Client: What surface of the target does the binder cover?

Consultant: A largely hydrophobic patch of helices and loops, dotted with charges, on a peroxiredoxin from Marinobacter. Every structure and outcome we discuss is computed, with no measured affinity behind it.

Client: The target sequence is: MMRKAIGENVSLAGLININDQPVSIPQDGKYTHLQFRRFAGCPVCNLHLQSFFRREDELKANNVHEVIVFHASKRSMLESVIDVPFDLIADPSRTLYKNFGVESSWKALFSCDVVKKAIKGIRKFGVKPPQSLEAELGLPADFLLDETGNILAVNYGTHADDQWSVDDVLGLLPARKSL

The starting design, a 63-residue minibinder, is: SRKEMLKPIRYALERFIARVEHYIMNRGDDDDDDDDDEELILLVRKYFFARPILFIVNELLNQ

In silico complex, binder last:
Amino acid sequence: MMRKAIGENVSLAGLININDQPVSIPQDGKYTHLQFRRFAGCPVCNLHLQSFFRREDELKANNVHEVIVFHASKRSMLESVIDVPFDLIADPSRTLYKNFGVESSWKALFSCDVVKKAIKGIRKFGVKPPQSLEAELGLPADFLLDETGNILAVNYGTHADDQWSVDDVLGLLPARKSL
Amino acid sequence: SRKEMLKPIRYALERFIARVEHYIMNRGDDDDDDDDDEELILLVRKYFFARPILFIVNELLNQ
Repeated sequence: MMRKAIGENVSLAGLININDQPVSIPQDGKYTHLQFRRFAGCPVCNLHLQSFFRREDELKANNVHEVIVFHASKRSMLESVIDVPFDLIADPSRTLYKNFGVESSWKALFSCDVVKKAIKGIRKFGVKPPQSLEAELGLPADFLLDETGNILAVNYGTHADDQWSVDDVLGLLPARKSL
Repeated sequence: SRKEMLKPIRYALERFIARVEHYIMNRGDDDDDDDDDEELILLVRKYFFARPILFIVNELLNQ
């Protein structure tokens, strides 16, 4: 399992979102924020996803295409992931996770931030159990791609809440040039 | 047998997990500052580790 680095090119054709619509990465004129999240029903993941939904207009205004991969089946995502206007990808076999070097580790659980976020998320969304030990210990990752698929920025999360905020994504975008 | 020893451990883990989830979902918000509740934070941390441990115990019982 090999991690991706800044400057590598990513091209993913033939992805299907949980609504059975085709998804292509990259897209002309758009940055792609490719997110790897944990299992469907993860309260930290749902809380985080809601924060992006609340600010979707800012993401659109900056031409950011949100693509979010879960270690879950399509069915469990439809039942347990909040409804958002982003491309949600089911990857129950972790094929995409392995291709991008996104791992599982007991480190997923080692943060006070994870605990605090989980309390808030459980109260708001409840808990849906994961289906495996690997899903319980999943780590998030974040990639920012330019319109040609080149990696501009990457974060391999070190715990379950080590994931980019909307502010982080927007701050990583190249400065707009006035031409 | 080892299964006889593991079954009580599974039961205890299942009860603990269910109790913590019920407690978190049914807490009152009126008097609560969850960020400062050290006992709640410690309880949730134990809960986090109890869940993957339960998967391990279940794997051992299915052998």

How do they meet?

Consultant: The binder's second helix runs along the target from V115 and I119 to W106 and E136, while its first helix and connecting loop reach I122, R123 and V127. Mutations are always in the binder, and residues numbered above 100 are the target's. Each candidate is compared with the reference, the best design so far.

Client: What happens with P to R at position 52 and F to W at position 55?

Consultant: The pair is predicted to be damaging. In the second helix, P52 nestles against W106, E136 and L137, and F55 covers P130 through L133 plus E136. The larger replacements may crowd this area, but no reliable pose emerges to show it.

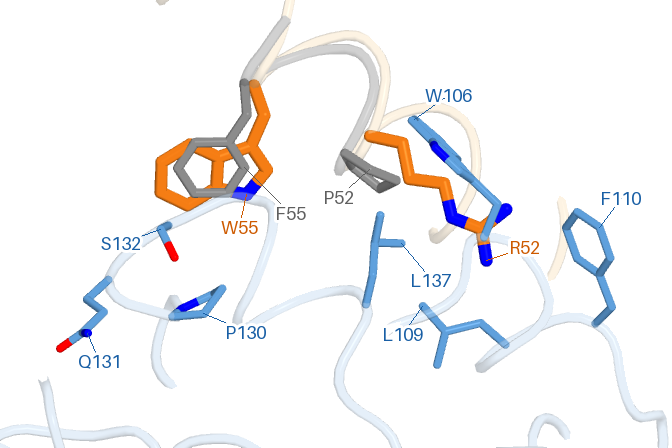
P to R at position 52 and F to W at position 55 near target W106 and P130, with old side chains gray, new ones orange and target residues blue. Only one of the repeated predictions is pictured each time, with dashes for its possible hydrogen bonds; the discussion ignores those that don't recur across predictions.

Client: And Y to V at position 47 with P to H at position 52?

Consultant: That scores far below the reference. Y47 only grazes I122 and V127, while P52 lies against W106 and L137. The candidate's placement is uncertain, though histidine may fit poorly where compact proline sits.

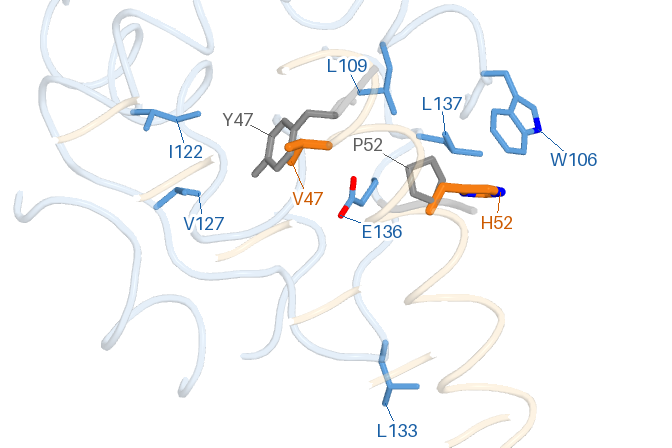
Y to V at position 47 and P to H at position 52, with target W106, I122, V127 and L137.

Client: What about D to H at position 34 and F to R at position 48?

Consultant: Predicted binding is sharply reduced, with no dependable pose. Loop residue D34 touches I119 and forms a salt bridge with R123, and F48 rests on V114, V115 and A118. Losing the bridge or putting charge on that nonpolar surface could each be costly.

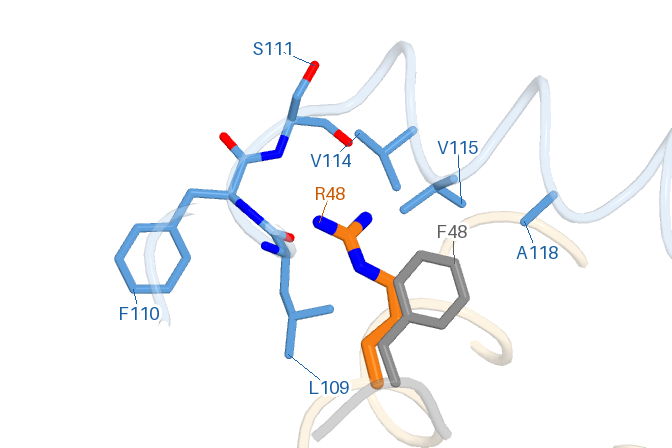
F to R at position 48, laid onto the earlier design's pose, near target V114, V115 and A118.

Client: Suppose we combine R to K at position 27, D to G at position 29 and R to A at position 51?

Consultant: The calculation strongly disfavors that and cannot settle on a pose. R27 hydrogen-bonds to R123 through a backbone contact, and D29 merely brushes it. R51 makes a salt bridge with E136, which alanine cannot supply.

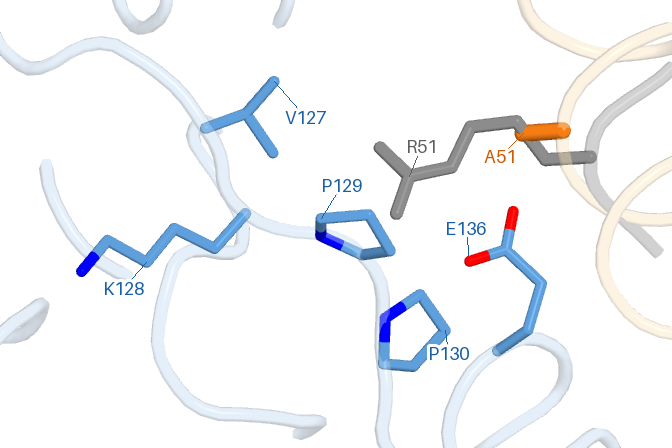
R to A at position 51, near target P129 and E136.

Client: How about G to Q at position 28 and R to F at position 51?

Consultant: They are expected to hurt badly. G28 hardly touches R123, and the new arrangement is unresolved. Phenylalanine offers bulk but no charge for E136, so the salt bridge may matter, although neither replacement of R51 comes alone.

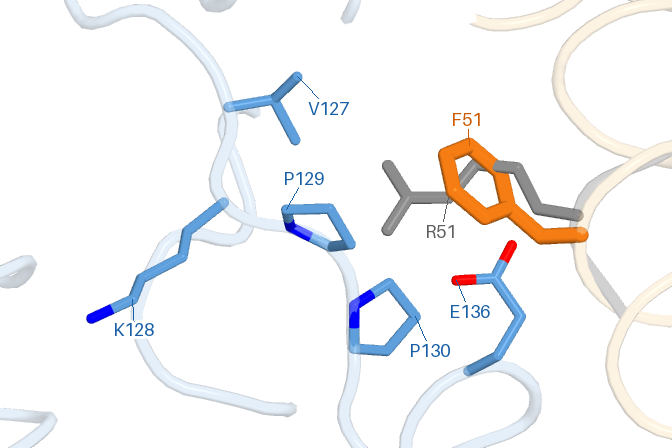
R to F at position 51, near target P129 and E136.

Client: What of R to Q at position 27 and I to M at position 56?

Consultant: These are predicted to be tolerated, and the reference stays. Q27 removes a positive charge beside R123 but loses the backbone hydrogen bond. M56 keeps W106 and also reaches L133, while D34 leaves I119. Gains and losses may cancel.

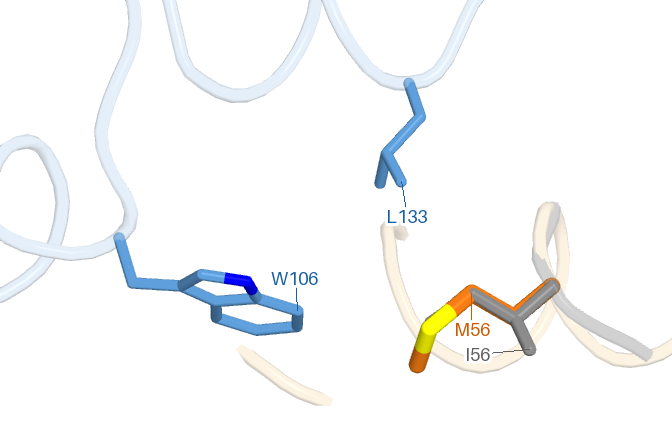
I to M at position 56, with target W106 and L133.

Client: And K to R at position 46 with F to H at position 55?

Consultant: Predicted binding is essentially unchanged, so neither is kept. Position 46 has no lasting target contact either way. H55 covers most of phenylalanine's footprint, apart from P130. Elsewhere, G28 gains a backbone hydrogen bond to R123 and I41 meets K116.

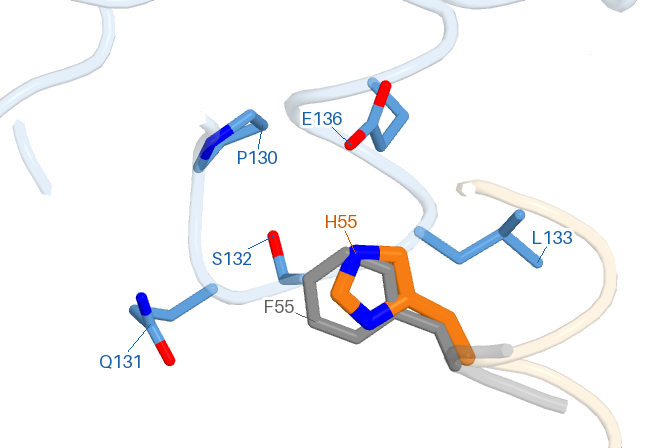
F to H at position 55, with target P130 through L133 and E136.

Client: What about Y to R at position 47, P to Q at position 52 and F to Y at position 55?

Consultant: The trio scores below the reference, without a trustworthy pose. It alters the light contact with I122 and V127 and the packing around W106 and L133. Again a larger, polar residue replaces P52, a plausible but unisolated cause.

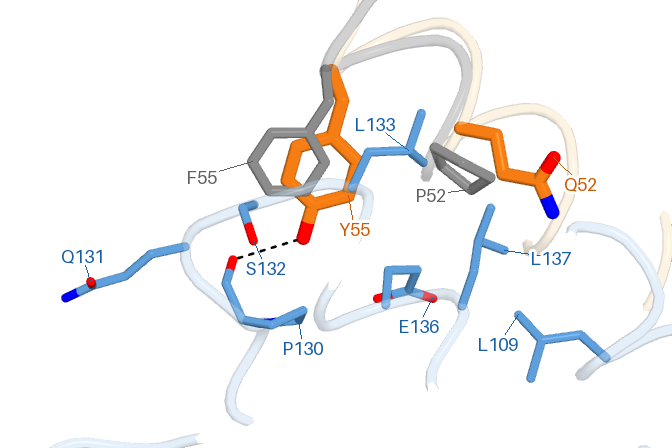
P to Q at position 52 and F to Y at position 55, near target L133, E136 and L137.

Client: How do M to R at position 25, F to M at position 49 and F to H at position 55 fare?

Consultant: They are predicted to be advantageous, and this becomes the reference. In the first helix, M25 only skims I122 and G126, whereas R25 lies against both and R123. I24 and G28 also engage R123. H55 hydrogen-bonds to E136, which phenylalanine cannot do, while M49 largely gives up F49's packing on W106, L109 and F110. Histidine brought no gain in its earlier pairing, so it cannot simply take the credit.

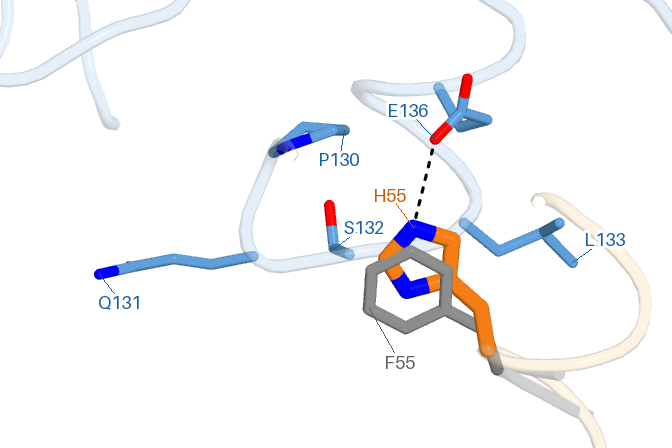
F to H at position 55, beside target P130, L133 and E136.

Client: From there, what about K to R at position 3, R to D at position 19 and I to T at position 56?

Consultant: Predicted binding is greatly reduced. Positions 3 and 19 stay clear of the target. I56 now sits on W106 and L133, but smaller, polar threonine holds neither, and P52 loses L109. With methionine tolerated, this suggests position 56 needs hydrophobic bulk, though the charge reversal at 19 could contribute.

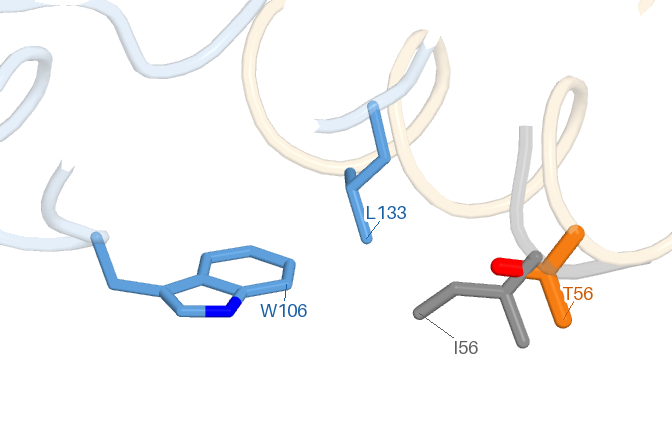
I to T at position 56, with target W106 and L133.

Client: And D to V at position 35 with R to A at position 45?

Consultant: The calculation disfavors them. Loop position 35 shifts from K116 to I119 and K120, while position 45, already marginal near C112 and V115, only brushes V115. I41, M49 and H55 gain contacts, but I24 and G28 lose R123 and D34 loses I119, which may outweigh the gains.

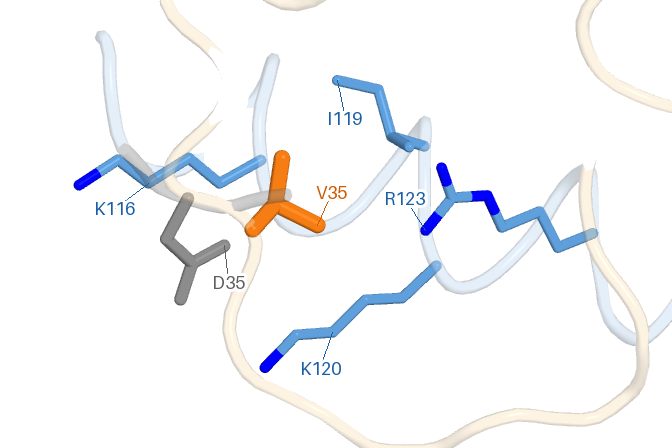
D to V at position 35, among target K116, I119, K120 and R123.

Client: What about D to P at position 35 and L to R at position 40?

Consultant: That is expected to hurt severely, and the pose is uncertain. D35 lies against K116, and L40 against I119. Proline may constrain the loop, while arginine brings charge to a hydrophobic contact flanked by target lysines.

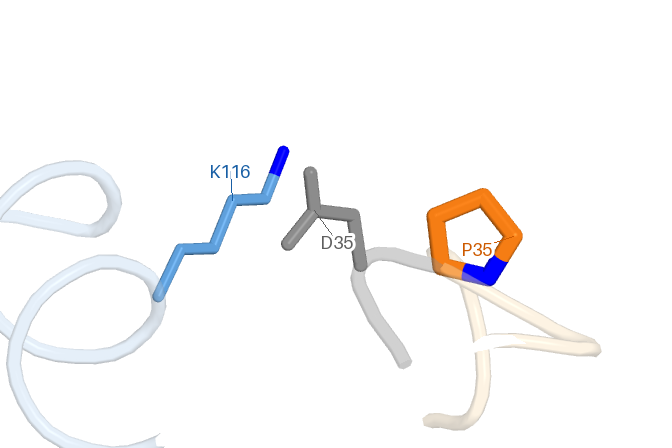
D to P at position 35, beside target K116.

Client: And V to F at position 44 with H to N at position 55?

Consultant: This scores far below the reference, with no credible placement. V44 fits against V115 and I119, where phenylalanine may be too large. Asparagine may not reproduce H55's ring packing or its hydrogen bond to E136.

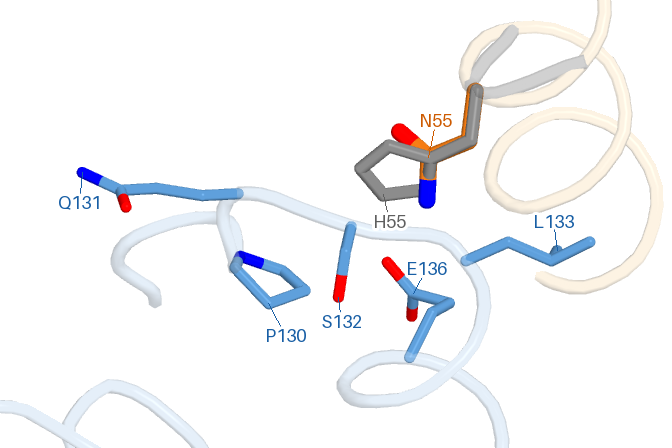
H to N at position 55, laid onto the earlier design's pose, near target L133 and E136.

Client: What about I to W at position 24, G to Q at position 28 and L to M at position 40?

Consultant: They are predicted to be very damaging. I24 sits on I122 and R123, G28 makes a backbone hydrogen bond to R123, and L40 meets I119. Without a firm pose, crowding or lost glycine flexibility is only a guess.

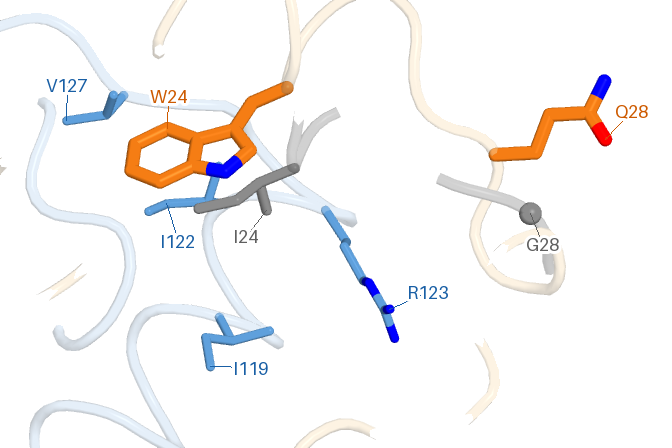
I to W at position 24 and G to Q at position 28, near target I122 and R123.

Client: And D to V at position 35 with F to L at position 48?

Consultant: Predicted binding is improved, and both are carried forward. V35 only grazes K116 and I119. L48 keeps V115 and A118 but releases L109 and V114, while M49 settles onto W106 and D34 leaves I119. The contacts do not clearly explain the gain. V35 also appears in a disfavored candidate, so leucine or the combination may be responsible.

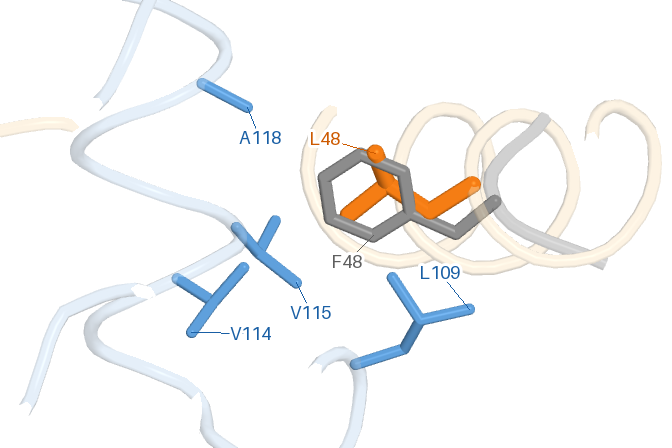
F to L at position 48, with target L109, V114, V115 and A118.

Client: Which design is best overall?

Consultant: That last candidate, which scores far above the start and has a confidently predicted interface. It carries R25, V35, L48, M49 and H55: SRKEMLKPIRYALERFIARVEHYIRNRGDDDDDDVDDEELILLVRKYLMARPILHIVNELLNQ

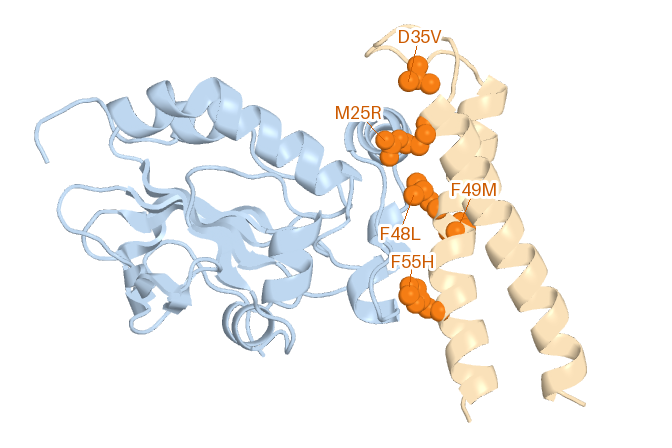
The final complex, target pale blue and binder pale orange, with side chains changed from the start as orange spheres.

Client: So what does this target want?

Consultant: The predictions favor moderately sized hydrophobic side chains at binder positions 24, 40, 41, 44 and 48, covering target V115, A118, I119 and I122. Around W106, they favor compact P52, methionine at 49, and isoleucine or methionine at 56. Polar partners complete the best model: R51 and H55 for E136, R25 for the backbone of I122, and D33 for K120.

They argue against charge at 40 or 48, large rings at 24 or 44, larger polar residues at 52, threonine at 56, glutamine at 28, and losing R51. Because the mutations come in groups, each single-position lesson remains an inference.